Designing a minibinder for an Enterobacterales tyrosine recombinase

Target sequence: MPNRRYLTESEVHRLLVAAKQGRNPERDCCLIWMCYIHGCRVSEISHWRLSDVDFASECIYIHRLKNGFSTIHPLYPIEKEVLFSWIAKRSSYKNAESDWVFLSRNGNRISRQVMTPTY

Starting binder: MEYEDFLEYIEELKESDNPFYRAIAEVFEQEFEEYEELLEENGDEDQEELEEEFYEEFQENLEFFQDLMDFIDDD

Predicted starting complex, target first:
Amino acid sequence: MPNRRYLTESEVHRLLVAAKQGRNPERDCCLIWMCYIHGCRVSEISHWRLSDVDFASECIYIHRLKNGFSTIHPLYPIEKEVLFSWIAKRSSYKNAESDWVFLSRNGNRISRQVMTPTY
Amino acid sequence: MEYEDFLEYIEELKESDNPFYRAIAEVFEQEFEEYEELLEENGDEDQEELEEEFYEEFQENLEFFQDLMDFIDDD
Repeated sequence: MPNRRYLTESEVHRLLVAAKQGRNPERDCCLIWMCYIHGCRVSEISHWRLSDVDFASECIYIHRLKNGFSTIHPLYPIEKEVLFSWIAKRSSYKNAESDWVFLSRNGNRISRQVMTPTY
Repeated sequence: MEYEDFLEYIEELKESDNPFYRAIAEVFEQEFEEYEELLEENGDEDQEELEEEFYEEFQENLEFFQDLMDFIDDD
């Protein structure tokens, strides 16, 4: 059950402005939009594969981490825009031959960073 | 969470070198302002309920933002 409908569009926009100031603006903007639109956990989106994105049919095949169920979701215009922008930039990242949609700068699938400096 | 702890936390986020934390601070400041407006529009009898709802929602949003930050902080 999605329970991340606590953000307004303006709140997402603030995060997107911050992403554009960071080291990975296209990737992070795309990630933020996908979290918002699909109500998916970041950990689920981190496992998206390019082979599951179908631009011609304008849909994405989303795999749930639990139970292995998969669903087909339409790609709205903003999703297509941010995915296209990120995928174009992604070609310059290490290990761009990988099928993972979201890559770290080291060429790995993006993953949780365990460092928690705020106490 | 108490009001003073909330304000101290938000101030820490506003002073961060990380633009994401500054953006998160702005989000929470806006939500707090909306909450204060609700307090002014309601009687004293509703204050505890409104406060409880605000901090519960804040905690859920904080968890969401922190989870996002843990993934996009690419060292």

All structures here are modeled, and the effects on binding are estimates drawn from them, with no experimental test.

1. What does I72F/D75N do to the starting binder? Ile72, ending helix 3, lies against target Asp28 and Leu31, with a backbone hydrogen bond to Arg27; Asp75, in the tail, grazes target Arg23. The mutant outperforms the start in silico and becomes the incumbent. Phe72 loses the hydrogen bond but also reaches target Ile32, while Asn75 brushes Asn24, Arg27 and Arg105. The ring probably covers this hydrophobic patch more fully, though either edit could be responsible.

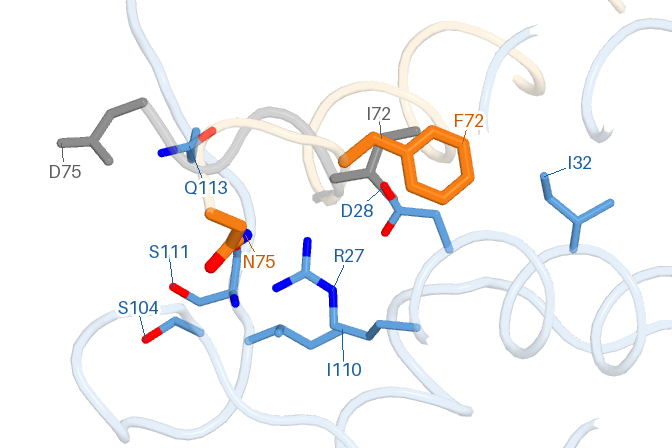
I72F/D75N near target Arg27, Asp28 and Ile32, with old side chains gray, new ones orange and target residues blue. Only one of the repeated predictions is pictured each time, with dashes for its possible hydrogen bonds; the text goes by what most predictions agree on, which may be fewer bonds.

2. How does D67S/F71L compare? In helix 3, Asp67 forms a salt bridge with target Arg112, and Phe71 nestles among target Val42, Ser43, Ser46, Ile110, Ser111 and Arg112. Computed binding drops sharply, so the incumbent stays. Ser67 touches Arg112 without pairing charges, and Leu71 gains target Leu31 but leaves Ser43 and Ser46. Both the missing charge and a less filled pocket may contribute.

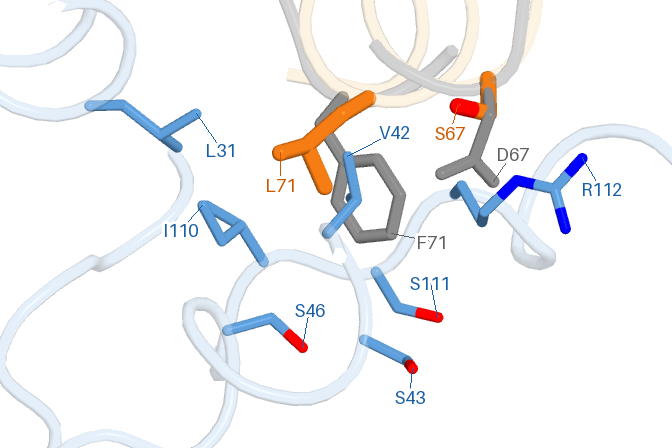
D67S/F71L beside target Val42, Ser43, Ser46 and Arg112.

3. What about two tryptophans, P19W/F72W? Pro19, in helix 2, rests on target Ala18 and Gln21, and Phe72 on target Asp28, Leu31 and Ile32. The mutant comes out far behind in the prediction and is dropped. It has no reliable placement on the target, so excess bulk at either site is only a guess.

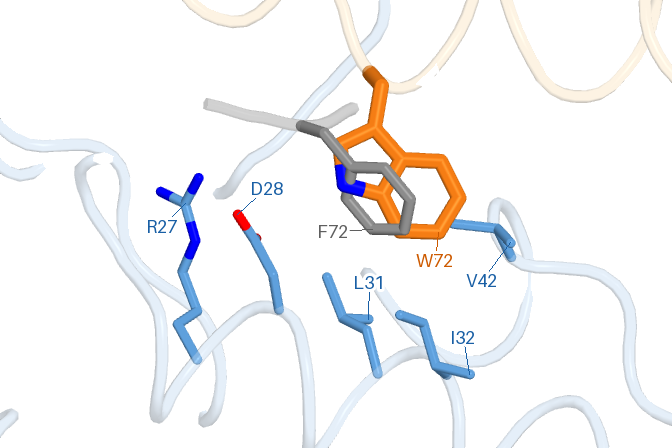
F72W among target Asp28, Leu31 and Ile32.

4. What follows from F65L/D70N in helix 3? Phe65 contacts target Glu11; Asp70 pairs with target Arg112 and makes a backbone-to-backbone hydrogen bond with Gln113. This mutant underperforms in silico and is set aside. The binder shifts, Leu65 only skims target Leu7 and Leu15, and Asn70 touches Arg112 with neither polar link. Helix 2 also loses packing on target Arg14. Neutralizing position 70 is one plausible cause.

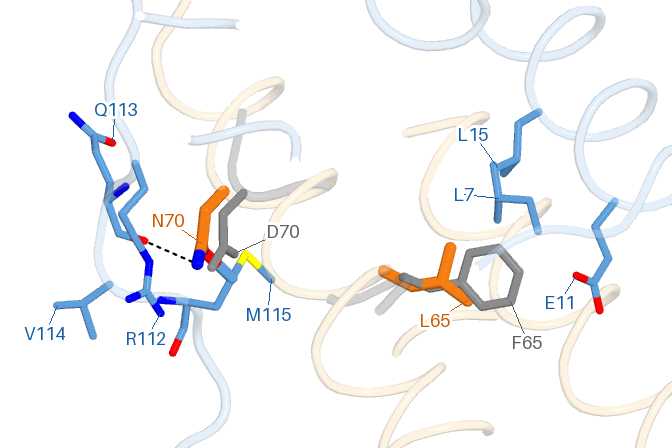
F65L/D70N with target Leu7, Glu11, Arg112 and Gln113.

5. Where does F20L/D73Q land? Phe20, in helix 2, covers target Ala18 and Ala19, and the tail's Asp73 has a backbone hydrogen bond to target Asn24. It lands behind the incumbent in the prediction and is not kept. In a shifted pose, Leu20 adds target Leu15 and Asp28, while Gln73 leaves Asn24 and just reaches Gln113 and Met115. The lost hydrogen bond may outweigh the added packing.

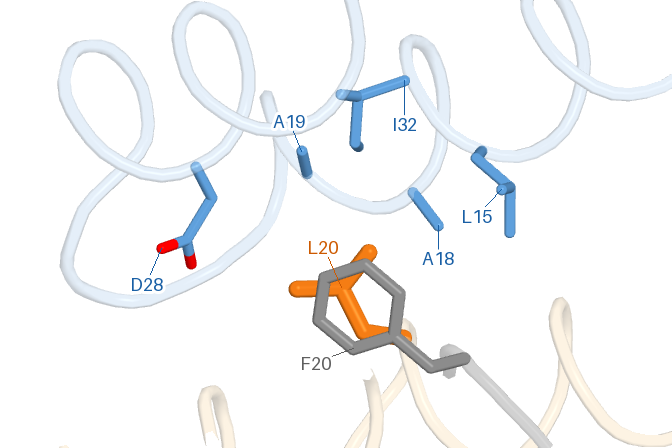
F20L facing target Leu15, Ala18, Ala19 and Asp28.

6. And A23P/D73Q? Ala23, in helix 2, sits against target Arg14, and Asp73 again starts with its backbone bond to target Asn24. Computed binding goes far down, and the incumbent holds. Pro23 still meets Arg14, but binder Glu26 stops packing there, and Gln73 moves to target Met115. Proline lacks the backbone NH that a helix needs, so it may distort helix 2.

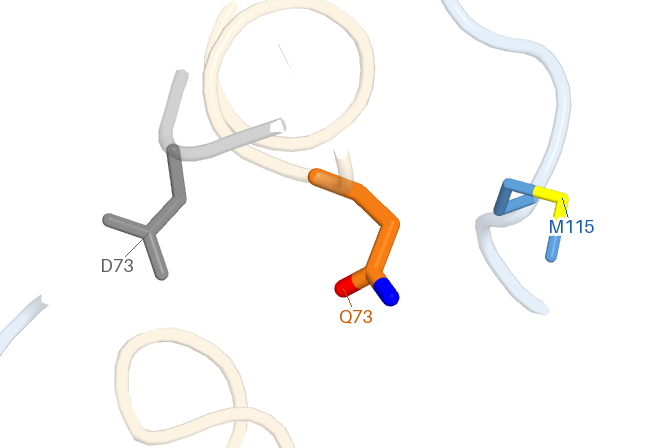
D73Q near target Met115, with the old binder laid onto the new pose.

7. What happens with F72M/N75D? Phe72 occupies the target's Asp28, Leu31 and Ile32 patch, while Asn75 lightly touches target Asn24, Arg27 and Arg105. The mutant comes out behind in the prediction and is discarded. Met72 keeps the same partners and Asp75 gains a salt bridge with target Arg23, but helix 2 loses packing on Arg14. A flexible chain may fill the patch less well than a ring, though the contacts do not settle this.

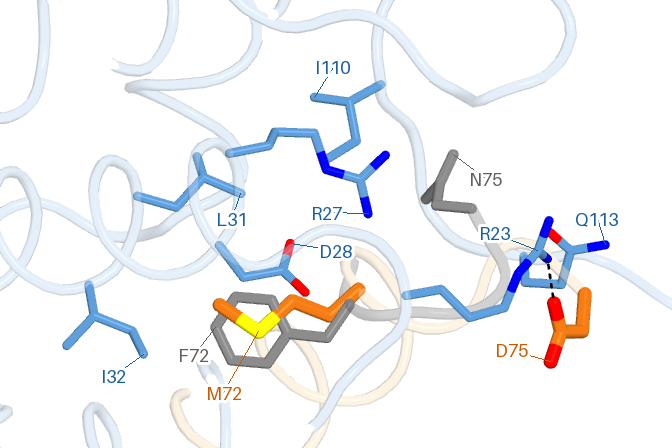
F72M/N75D with target Arg23, Asp28, Leu31 and Ile32.

8. How does N61L/D74N fare? Asn61, in helix 3, hydrogen-bonds to target Arg5, and Asp74, in the tail, grazes target Arg23 and Gln113. It underperforms badly in silico, leaving the incumbent in place. Leu61 lies on target Tyr6 and Asn74 on Gln113, while binder Asp70 loses its backbone bond to Gln113. Leucine's side chain cannot hydrogen-bond, and the tail has less negative charge beside the target's arginines; either may matter.

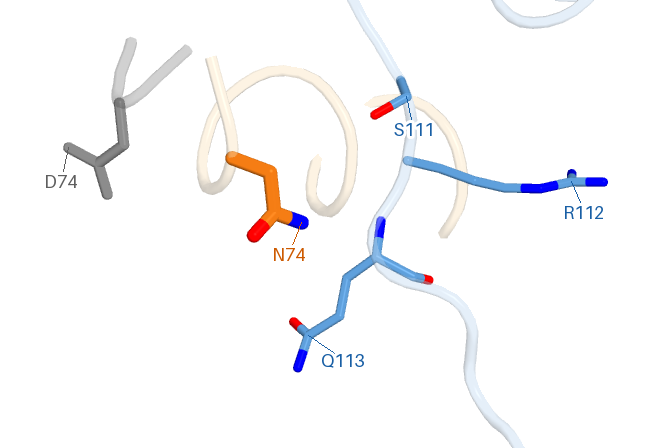
D74N near target Ser111, Arg112 and Gln113, with the old binder laid onto the new pose.

9. What is the effect of F64W/D67A? Phe64, in helix 3, leans on target Arg5 and Leu7, and Asp67 pairs with target Arg112. Computed binding falls steeply, and neither edit is kept. Trp64 retains Leu7 and hydrogen-bonds to the Arg5 backbone, but Ala67 hardly reaches target Val42. As with Ser67, the salt bridge is gone, which may cost more than the new bond repays.

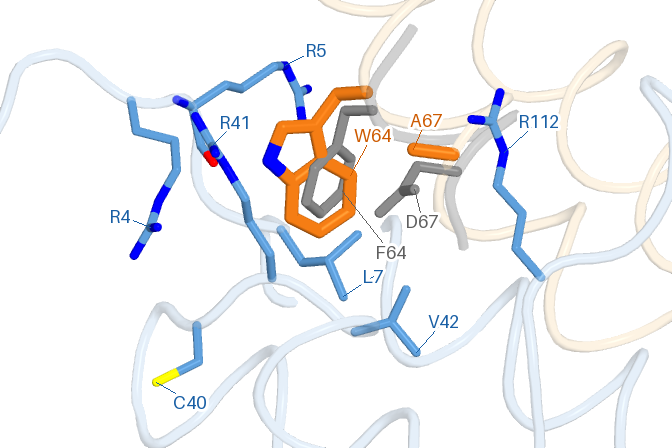
F64W/D67A with target Arg5, Leu7, Val42 and Arg112.

10. What does A23L/E31W do in helix 2? Ala23 touches target Arg14, and binder Glu31 sits near the like-charged target Glu11. The mutant finishes far behind in the prediction and is dropped. No dependable complex emerges. Leucine may crowd Arg14, or tryptophan may not fit near Glu11, but there are no trustworthy contacts to check.

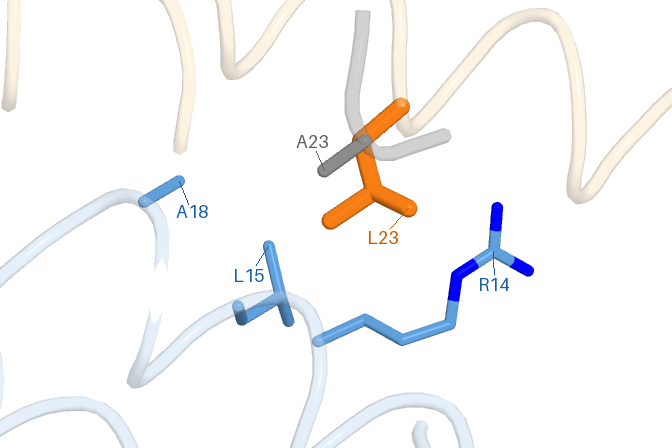
A23L beside target Arg14, Leu15 and Ala18.

11. How does D67T/F72D turn out? Asp67 supplies a salt bridge to target Arg112, and Phe72 covers target Asp28, Leu31 and Ile32. In silico the mutant greatly underperforms the incumbent, which remains. Its position on the target is uncertain. Asp72 would put a negative charge beside Asp28 and hydrophobic side chains, and Thr67 cannot form a salt bridge, so both edits are suspect.

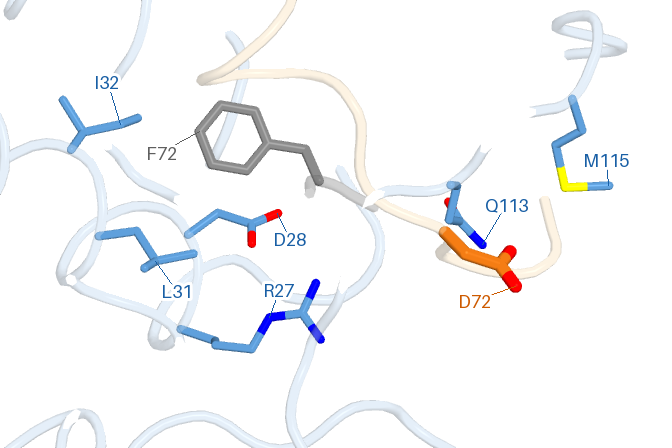
F72D near target Asp28, Leu31 and Ile32, with the mutant laid onto the earlier design's pose.

12. What of the aromatic swaps F64H/F72Y? Phe64 contacts target Arg5 and Leu7; Phe72 contacts target Asp28, Leu31 and Ile32. Computed binding goes down heavily, and the mutant is set aside. The model cannot place it with confidence. Both new rings are more polar than phenylalanine, which may suit these partly hydrophobic surfaces poorly.

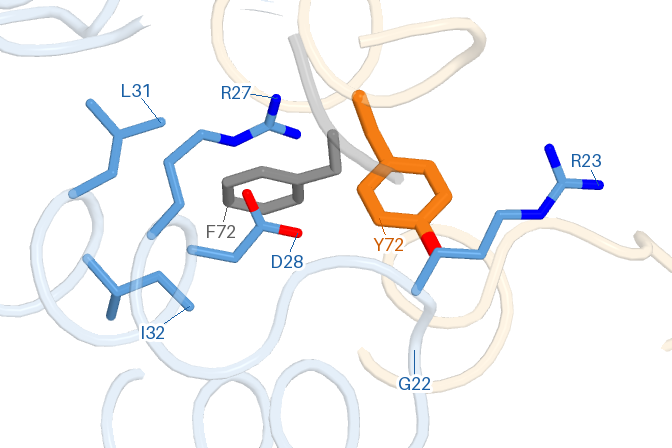
F72Y with target Arg27, Asp28, Leu31 and Ile32.

13. What comes of D67E/L68M? These helix 3 neighbors meet different target residues: Asp67 pairs with Arg112 and Leu68 rests on Val42. The mutant comes out ahead in the prediction and is the new incumbent. Glu67 forms a salt bridge with target Arg41 while lying against Arg112, and Met68 spans target Val42 and Leu7. Each keeps its chemical character with longer reach, which probably helps, though their shares cannot be separated.

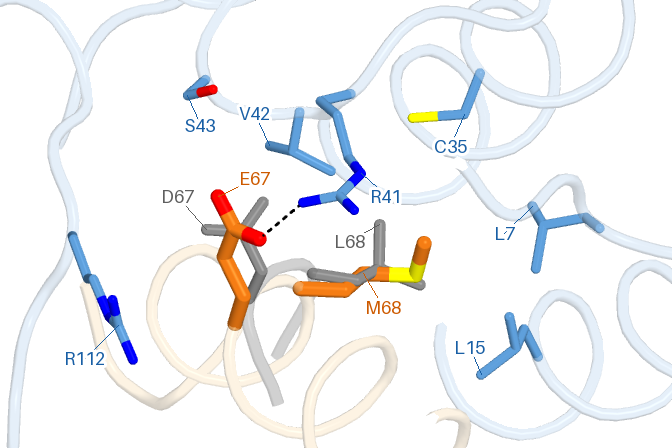
D67E/L68M with target Leu7, Arg41, Val42 and Arg112.

14. How does A23E/D70N perform? Ala23 abuts target Arg14, while Asp70 has its salt bridge to target Arg112 and backbone bond to Gln113. It underperforms by a wide margin in silico and is not retained. Glu23 touches Arg14 without forming a salt bridge. Asn70 keeps the backbone bond and meets target Met115, but it and binder Glu67 both leave Arg112. As in mutant 4, the charge at 70 appears important.

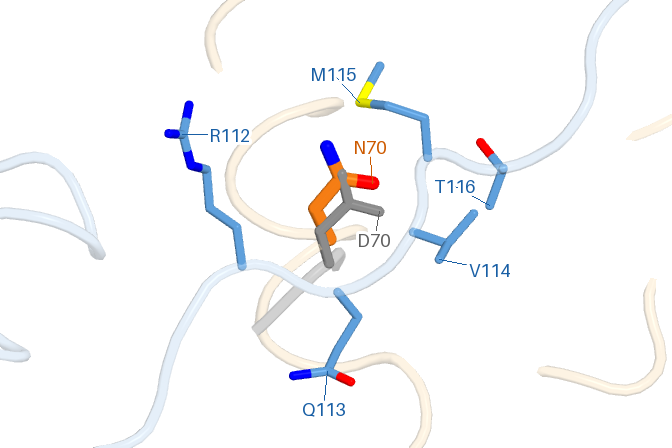
D70N beside target Arg112, Gln113 and Met115.

15. What results from A23F/F72Y? Ala23 faces target Arg14, and Phe72 the patch around target Leu31. The prediction puts this mutant far behind, so the incumbent stands. Again no credible binding arrangement appears. Every replacement of Ala23 so far has fared poorly, suggesting limited room, but Tyr72 also occurs in mutant 12 and could account for the result itself.

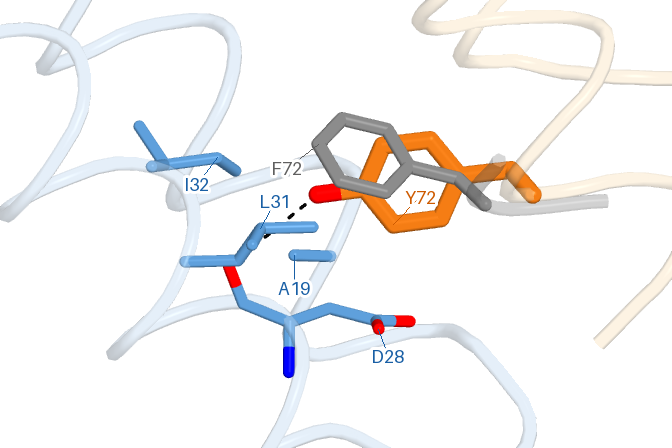
F72Y with target Ala19, Asp28, Leu31 and Ile32.

16. What does E31R/E36L change? In helix 2, Glu31 lies close to target Glu11, whereas Glu36 has no lasting target contact. Computed binding goes up, and the mutant takes over as incumbent. Arg31 forms a salt bridge with Glu11 and hydrogen-bonds to the target's Tyr6 backbone. Binder Phe20 gains target Leu15 and Ile32, while Ala23 leaves Arg14. Turning repulsion into attraction is the likely reason, although an indirect effect of Leu36, still without a steady partner, is possible.

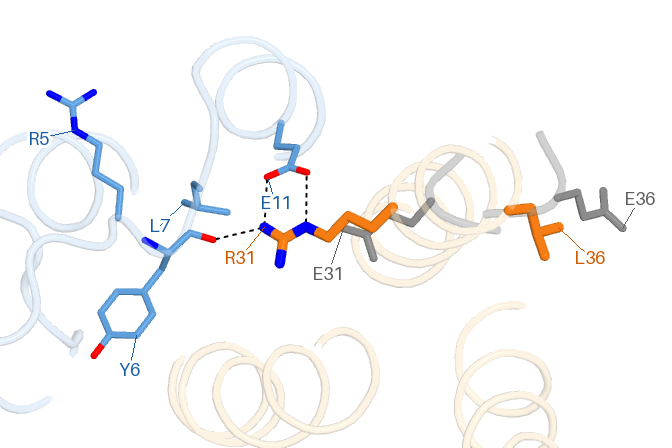
E31R/E36L with target Tyr6, Leu7 and Glu11.

17. Where does E67R/D70L leave the design? Glu67 now hydrogen-bonds to the backbone of target Val42 and Ser43 and to the Ser43 side chain, and touches Arg112; Asp70 holds target Arg112 and Gln113. The mutant comes out far behind in the prediction and is discarded. Arg67 finds no steady partner, Leu70 merely rests on Arg112, and binder Asn75 loses backbone bonds to target Arg27 and Arg105. This arginine-rich surface probably disfavors losing two acids and gaining a positive charge.

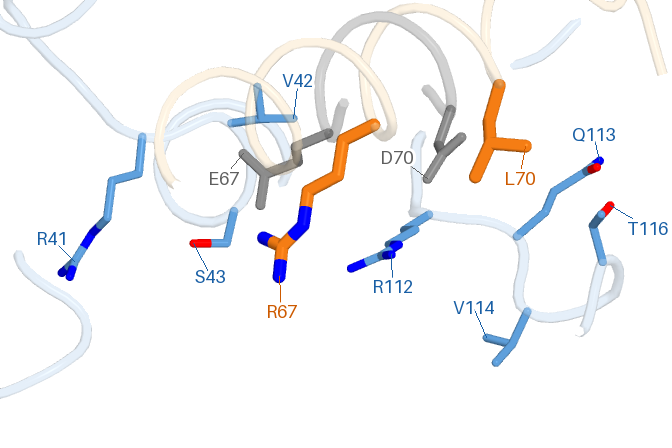
E67R/D70L with target Arg41, Ser43, Arg112 and Gln113.

18. What do the alanines of E48A/F64A do? In helix 3, Glu48 makes no steady target contact, while Phe64 fits among target Tyr6, Leu7, Cys35 and Arg41. The mutant underperforms in silico, and the incumbent is kept. Ala48 likewise has no partner, Ala64 retains only Arg41, and binder Glu67 loses its bonds to the target backbone. The space left by the ring is the likeliest cause.

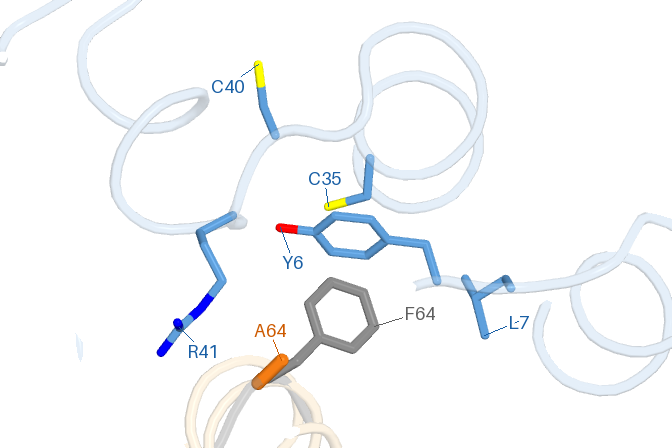
F64A among target Tyr6, Leu7, Cys35 and Arg41.

The best design overall is mutant 16, carrying E31R/E36L/D67E/L68M/I72F/D75N. It comes out far ahead of the start in the prediction, with a confidently modeled interface.

Final binder: MEYEDFLEYIEELKESDNPFYRAIAEVFEQRFEEYLELLEENGDEDQEELEEEFYEEFQENLEFFQEMMDFFDDN

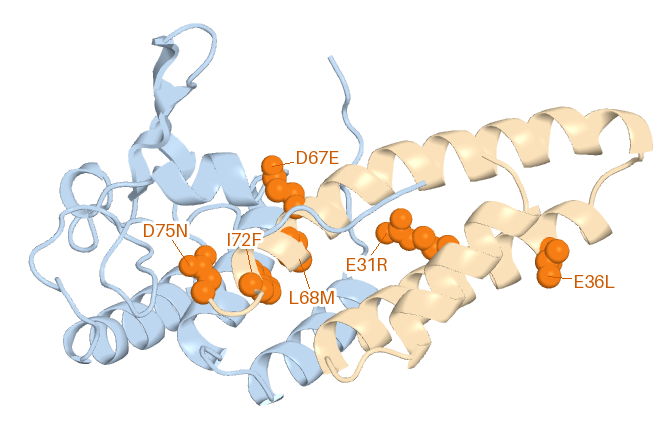
The whole final complex, with the target pale blue, the binder pale orange and side chains that differ from the start as orange spheres.

What does this target want from a binder? Since edits came in pairs, preferences at single positions are inferences. The predictions favor a hydrophobic face on helix 3: Phe64 against target Tyr6, Leu7 and Cys35, Met68 against Cys35 and Val42, Phe71 between Val42 and Ile110, and Phe72 over Leu31 and Ile32. Beside it they favor acids, with Glu67 reaching target Ser43 and Asp70 pairing with Arg112, and a polar tail whose Asp74 pairs with target Arg23 and whose Asn75 hydrogen-bonds to Arg27, Arg105 and Gln113. On helix 2 they favor Phe20 on the target's Leu15 and Ala19 surface, a small residue at 23, and complementary charges: Glu26 opposite target Arg14 and Arg31 opposite target Glu11. They disfavor removing the acid at 67 or 70, placing an acid at 31, putting proline or larger side chains at 23, and replacing the interface phenylalanines with smaller, bulkier or more polar residues.